The target is the bacterial UPF0102 protein SAMN05661077_1857: MARTPAQRTGDAAEERALTHLRRQGGHRTVTRNFRAKGGEIDLITLEGEVLVFTEVRARADSGFGRPEETVGPRKQRRLIQAARAFLATHPEHAARFCRFDVVAVDGRDLRWIPDAFRLDATWS

The starting design is a 90-residue minibinder: MPHPLSKEMIKTAVDFTIAKNFLNGKARRLLEEHPIDEKKRKKYKETLKKVKEFAKKMLAALEKADFKGLKKLFKEFKEYVKEVEEFAKQ

A model of the two together, with the target as the first chain:
Amino acid sequence: MARTPAQRTGDAAEERALTHLRRQGGHRTVTRNFRAKGGEIDLITLEGEVLVFTEVRARADSGFGRPEETVGPRKQRRLIQAARAFLATHPEHAARFCRFDVVAVDGRDLRWIPDAFRLDATWS
Amino acid sequence: MPHPLSKEMIKTAVDFTIAKNFLNGKARRLLEEHPIDEKKRKKYKETLKKVKEFAKKMLAALEKADFKGLKKLFKEFKEYVKEVEEFAKQ
């Protein structure tokens, strides 16, 4: 299937984000575009022993506003669900501390927001 | 891992991982909220250290495929979470 213009924009932003995480953050790539029932994760990397789940956001060509840098409750739930599925299928990572990051890509500008939300949003 | 893990053990490990990351995040936030309260800071620094100790023991149980040990450790961790939550209400 041919990719849409929006998919090509998102793919480029994802490449920019991964390069930035590797070069500026010292991250090692674990997987990309992990999909599970109820959610997906753009980038999964390691920063030392910490497993980092990264959501990549890119602005459309509209020129209004910056890419959404916060993750709303529904998206957080979907990211957590995908992270749980990842851990269930990769038990070698099960004991790691985890973190959720956002990388917002706006043309040539990039903003990396480490620890954008924490698993402590709900208990039980 | 030297031993294959059962689906039940993997599910417990995932639940434990989520719970430990939850407490770790809570303790870090509480430290940020109390920059000069030495009693609270001491408690929350201790909490972060305890979470690291639980994570190390969890890894050891996973490496040995010790499901009974993992379940016991998780019960102990949940009791520790209650202790920290009670302290935080003070």
């Amino acid at each position: 299937m041919a990719r849409t213009p929006a998919q090509r924009t998102g793919d480029a932003a994802e490449e920019r984000a991964l390069t930035h995480l590797r070069r500026q953050g010292g991250h090692r790539t674990v997987t990309r575009n992990f999909r599970a029932k109820g959610g997906e994760i753009d980038l999964i990397t390691l920063e030392g022993e910490v497993l980092v789940f990264t959501e990549v956001r890119a602005r459309a060509d509209s020129g209004f506003g910056r890419p959404e840098e916060t993750v709303g409750p529904r998206k957080q739930r979907r990211l957590i669900q995908a992270a749980r599925a990842f851990l269930a299928t990769h038990p070698e990572h099960a004991a790691r501390f985890c973190r959720f990051d956002v990388v917002a890509v706006d043309g040539r500008d990039l903003r990396w927001i480490p620890d954008a939300f924490r698993l402590d949003a709900t208990w039980s | 891992m030297p031993h294959p893990l059962s689906k039940e053990m993997i599910k417990t490990a995932v639940d434990f991982t989520i719970a430990k990351n939850f407490l770790n995040g809570k303790a870090r936030r509480l430290l940020e909220e109390h920059p000069i309260d030495e009693k609270k800071r001491k408690k929350y620094k201790e909490t972060l250290k305890k979470v690291k100790e639980f994570a190390k023991k969890m890894l050891a149980a996973l490496e040995k495929a010790d499901f009974k040990g993992l379940k016991k450790l998780f019960k102990e961790f949940k009791e520790y979470v209650k202790e920290v939550e009670e302290f935080a209400k003070q």

The site on the target combines a helical face (I80, A83, R84, L87, A88), a stretch from A94 through F97 to strand residue C98, and a loop bearing R118, L119 and D120. The binder meets it mainly with helix 1, supported by helix 2. All structures and binding changes here are computed predictions, not observations.

## Variant 1

Problem: What happens to binding when the binder carries G25N and V51I?

Solution: Predicted binding stays about level. On helix 1, N25 grazes target D115 and R118, where glycine has no stable contact. On helix 2, I51 rests on target F97 as valine does. Neither swap is kept.

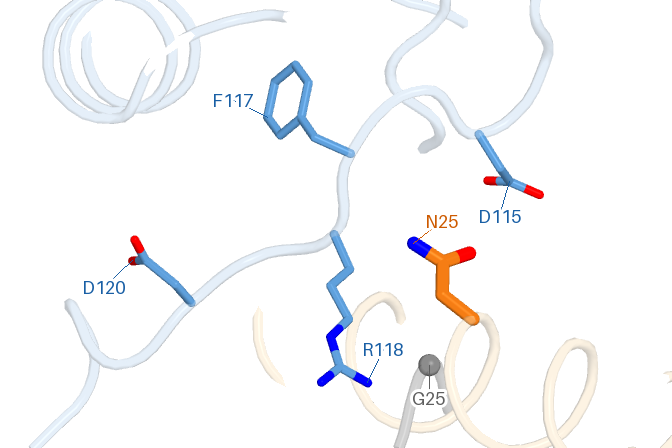
G25N near target D115, F117, R118 and D120, with the old side chain gray, the new one orange and target residues blue. Here and below, any dashes link polar atoms that lie close in one sampled model; the discussion ignores those that don't recur across predictions.

## Variant 2

Problem: Are I18Q and V51A together positive, negative or null for affinity?

Solution: Negative, the model predicts. Binder I18 lies against target R84 and L119, and V51 against F97, but the variant has no reliable pose. Making one nonpolar contact polar and shrinking the other may be responsible. Both swaps are dropped.

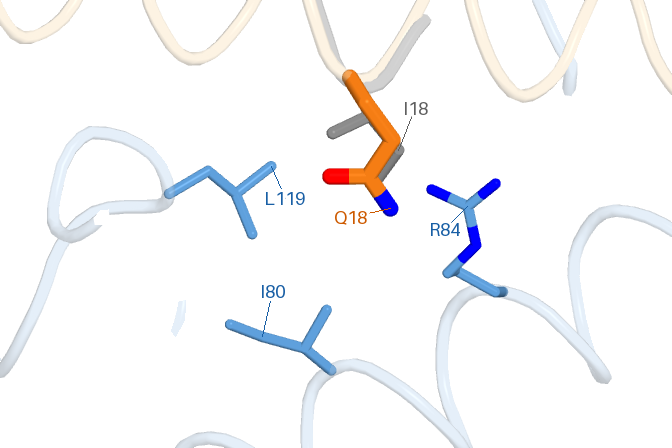
I18Q, laid onto the earlier design's pose, near target I80, R84 and L119.

## Variant 3

Problem: Is binding preserved, improved or reduced following I18F and N21Q?

Solution: Greatly improved, by prediction. F18 keeps isoleucine's contacts and also reaches target I80, L87 and F100, suggesting that the ring fills a nonpolar patch more fully. Q21 retains asparagine's hydrogen bond to the target's C98 backbone and trades contact with F97 for L119. Either helix 1 swap may drive the gain, and both enter the best design so far.

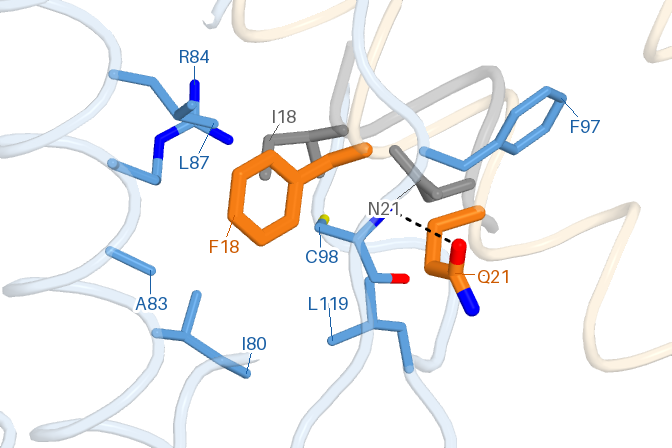
I18F and N21Q with target I80, R84, L87, C98 and L119.

## Variant 4

Problem: Would I10S and V14A tighten or loosen the grip on the target?

Solution: Loosen it sharply, in the model. On helix 1, S10 keeps isoleucine's contact with target A88 and adds a hydrogen bond to its backbone. However, V14 sits against target R84 and L87, while alanine only brushes R84. The new bond probably cannot repay the lost nonpolar packing. Neither swap stays.

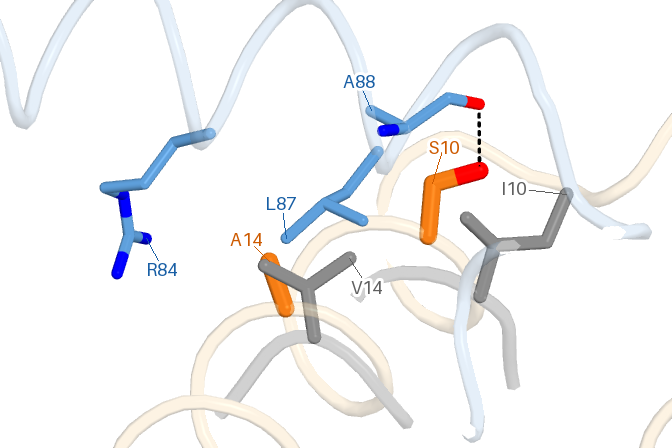
V14A and I10S beside target R84, L87 and A88.

## Variant 5

Problem: How would you describe the impact of R28T, V51L and M58Q on binding?

Solution: Positive, as modelled. On helix 1, T28 gives up arginine's salt bridge to target D115 and just reaches R118. On helix 2, L51 still meets target F97, and Q58 still meets A95. These contacts do not explain the gain. All three swaps carry forward.

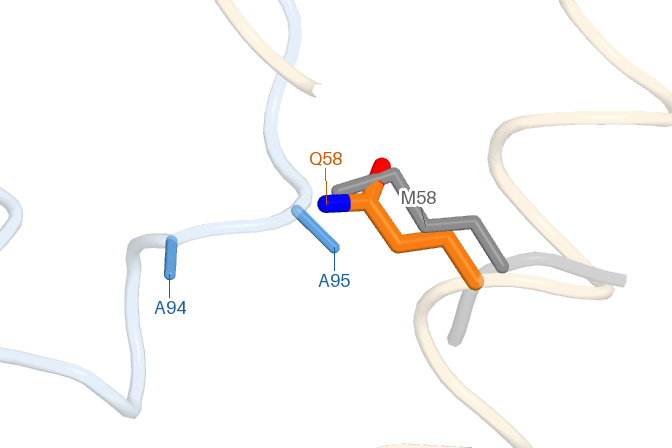
M58Q beside target A94 and A95.

## Variant 6

Problem: Is a variant with F22S, G25S and A55I likely to gain or lose affinity?

Solution: It is expected to lose affinity. On helix 1, F22 leans on target D120, whereas serine touches L119 and hydrogen-bonds to the backbone from L119 to A121. S25 settles against target R118 and I55 stays on F97, but binder L59 leaves target A95. The new bonds may merely replace bonds to water, though no swap can be singled out. All are discarded.

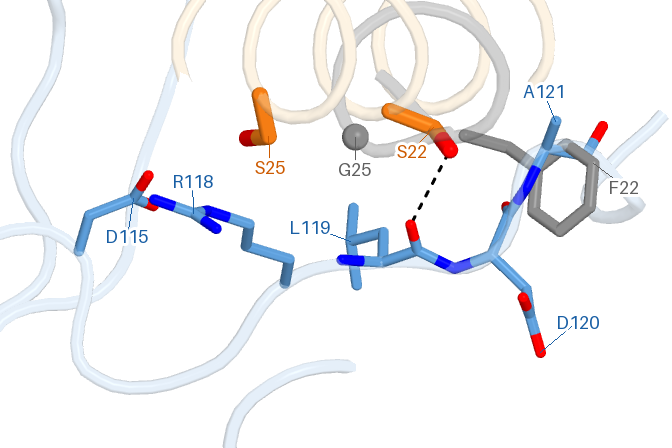
F22S and G25S near target R118, L119, D120 and A121.

## Variant 7

Problem: What happens to binding with Q21V and Q58F?

Solution: Computed binding stays roughly level. V21 keeps contact with target C98 and L119 but loses the backbone hydrogen bond. F58 lies on target A95 as glutamine does, now joined by binder L62. The bond may be dispensable, or the added packing may offset its loss. The best design so far stands.

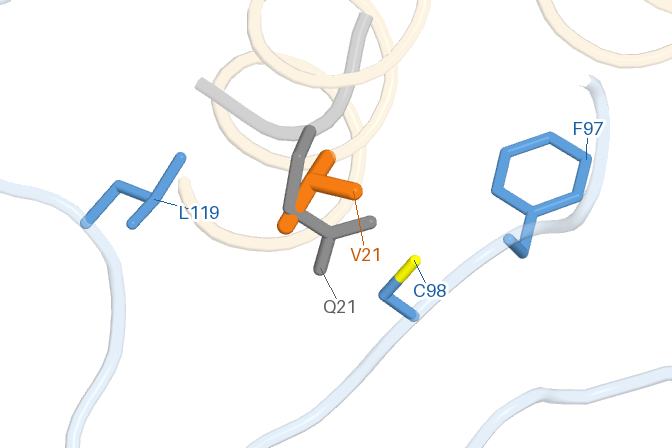
Q21V with target F97, C98 and L119.

## Variant 8

Problem: Would you rate L62E as positive, negative or null for affinity?

Solution: Strongly negative, by prediction. This helix 2 leucine only skims target A94 and A95, and glutamate skims those and P91. The likely cost is a charge placed in nonpolar surroundings without a partner. Binder K11 also comes near the similarly charged target R84. Leucine stays.

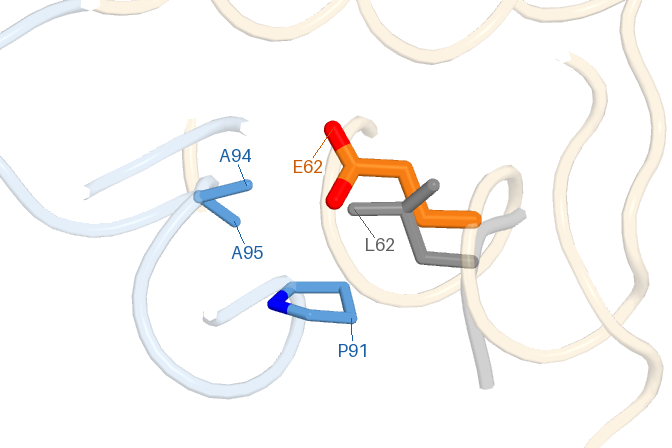
L62E near target P91, A94 and A95.

## Variant 9

Problem: Is binding preserved, improved or reduced following T17M, R29N and L59V?

Solution: Reduced, the model suggests. On helix 1, M17 contacts target L87, A94, R96 and C98 but forfeits threonine's hydrogen bond to the A94 backbone. N29 exchanges a salt bridge with target D120 for a hydrogen bond to R118. On helix 2, V59 stays on target A95. The lost polar pairings may outweigh the extra packing, and none of the swaps is kept.

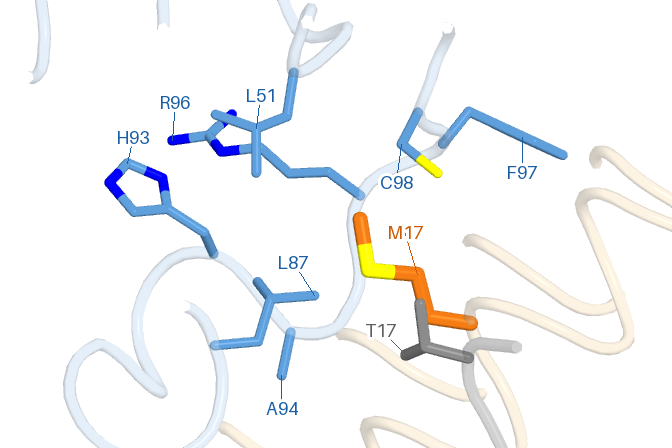
T17M among target L87, A94, R96 and C98.

## Variant 10

Problem: Would G25K tighten or loosen the grip?

Solution: Neither, as modelled. Glycine here grazes target R118 and D120, while lysine lies along R118 and forms a salt bridge and a backbone hydrogen bond with D115. Shedding water and immobilizing a long side chain may cancel that benefit. Glycine remains.

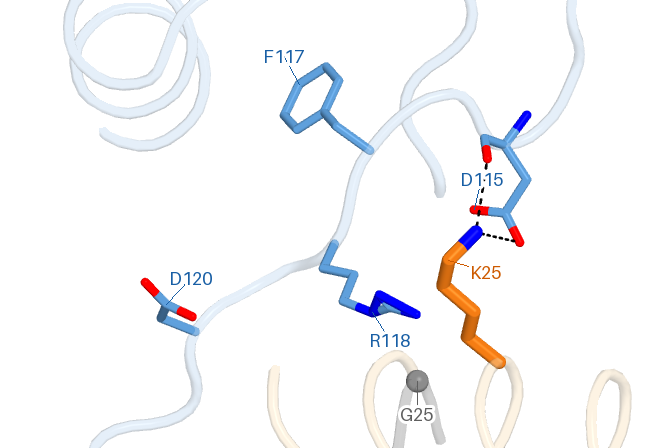
G25K with target D115, F117, R118 and D120.

## Variant 11

Problem: How would you describe the impact of R29P?

Solution: Severely negative for predicted binding. Proline cannot make arginine's salt bridge to target D120, and no dependable pose emerges. Lacking a backbone amide hydrogen, it may also distort helix 1. Arginine is retained.

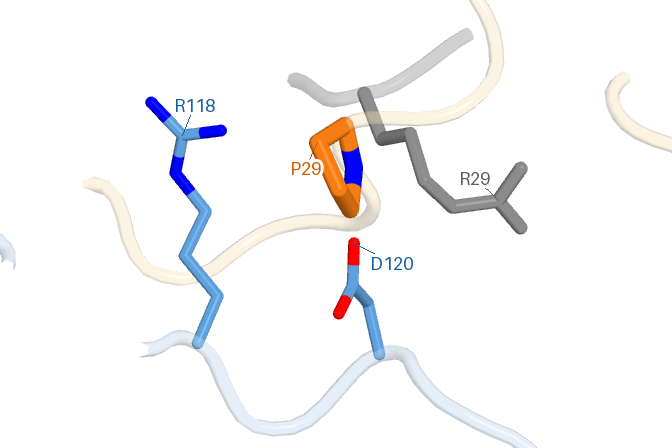
R29P, laid onto the earlier design's pose, near target R118 and D120.

## Variant 12

Problem: Is a variant with F18I and Q21K likely to gain or lose affinity?

Solution: Likely neither, as predicted affinity holds. F18 spans target I80, A83, R84, L87 and L119, while isoleucine keeps only R84. K21 loses the hydrogen bond to target C98 but gains one to the F117 backbone, plus a salt bridge with D115. Gains at one position may balance losses at the other. F18 and Q21 stay.

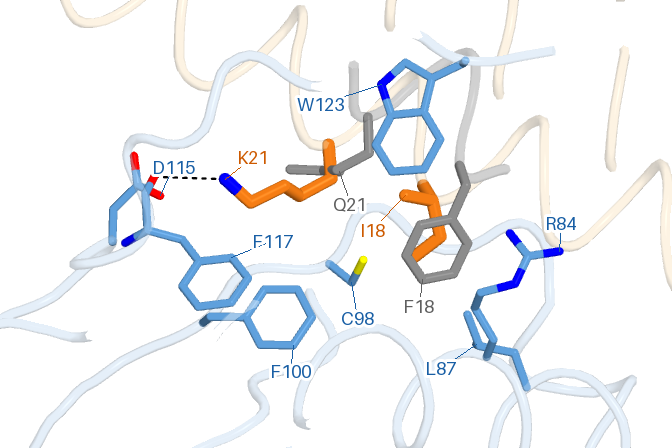
F18I and Q21K with target R84, L87, C98, D115 and F117.

## Variant 13

Problem: What happens to binding when the binder carries F22K?

Solution: Binding is predicted to improve. The side chain shifts from target D120 to L119, while binder K20 loses a hydrogen bond to the target's A95 backbone. Lysine's carbon chain plausibly suits the leucine while its charged tip stays in water. K22 joins the best design so far.

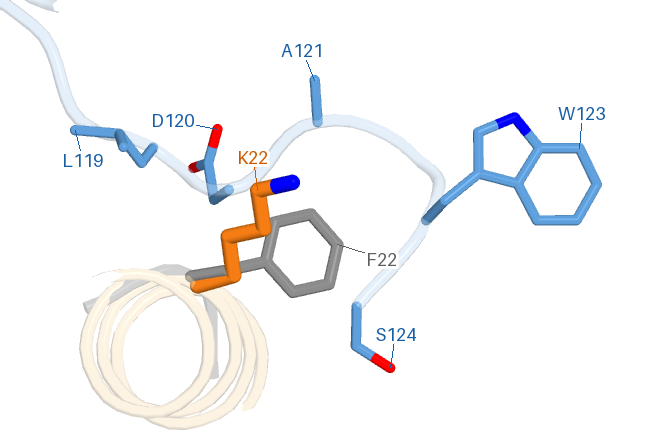
F22K beside target L119, D120, A121 and W123.

## Variant 14

Problem: Are A13I, K22R and T28N together positive, negative or null for affinity?

Solution: Very negative, in the model. Binder position 13, on helix 1, grazes target A94 either way, and R22 meets L119 as lysine does. N28 has a lighter contact with target R118 than threonine has. Such small shifts leave the large drop unexplained. The swaps are set aside.

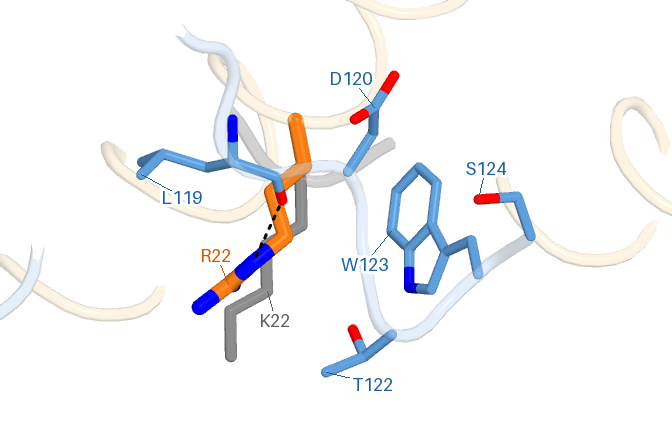
K22R beside target L119, D120, T122 and W123.

## Variant 15

Problem: Is binding preserved, improved or reduced following V14T and L59V?

Solution: Much reduced, by prediction. T14 keeps valine's contacts with target R84 and L87 but loses A88, and the shorter V59 scarcely reaches A95. A hydroxyl in a nonpolar contact, looser helix 2 packing, or both could be the cause. Neither swap is kept.

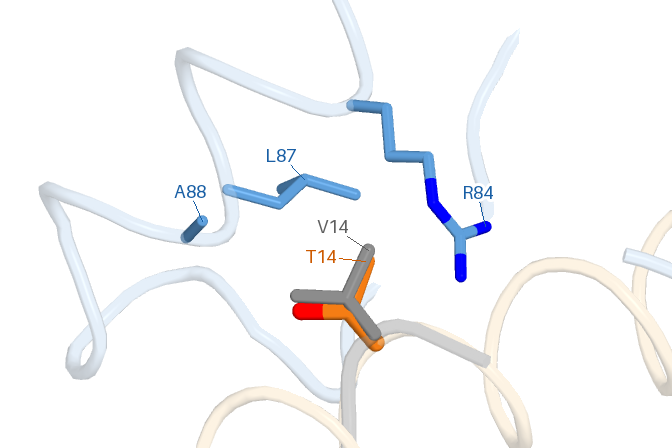
V14T with target R84, L87 and A88.

## Variant 16

Problem: Would K52F tighten or loosen the grip?

Solution: Neither, the model predicts. Lysine and phenylalanine both only brush target F97 from helix 2, so the ring probably sits too far away to stack well. Binder N24 also loses its contact with F97. Lysine stays.

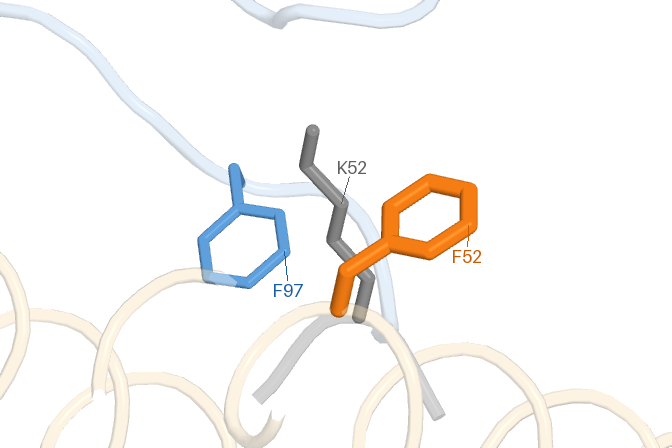
K52F near target F97.

## What this target wants

The best design overall carries I18F, N21Q, F22K, R28T, V51L and M58Q, and is predicted to bind far better than the start: MPHPLSKEMIKTAVDFTFAKQKLNGKATRLLEEHPIDEKKRKKYKETLKKLKEFAKKQLAALEKADFKGLKKLFKEFKEYVKEVEEFAKQ

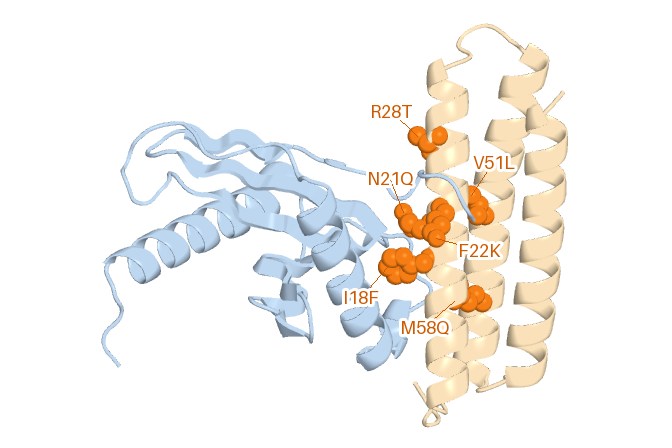
The final complex, with the target pale blue, the binder pale orange and side chains that differ from the start as orange spheres.

The predictions favor nonpolar binder residues I10, V14 and F18 against the target's helical face, with D15 pairing with target R84. Binder T17 and Q21 hydrogen-bond to the target backbone at A94 and C98, although positions 18 and 21 accept alternatives in combination with other swaps. At the target loop, the predictions favor binder K22 on L119 and binder R29 paired with D120. On helix 2, nonpolar L51, A55 and L59 cover target F97 and A95, with polar Q58 alongside.

The clearest things to avoid are proline at binder position 29 and glutamate at 62. Variants that make 14 smaller or polar, make 18 polar, or shorten 59 also have weaker predicted binding, though always alongside other swaps. Extra polar contacts from position 25 and an aromatic ring at 52 bring no predicted gain.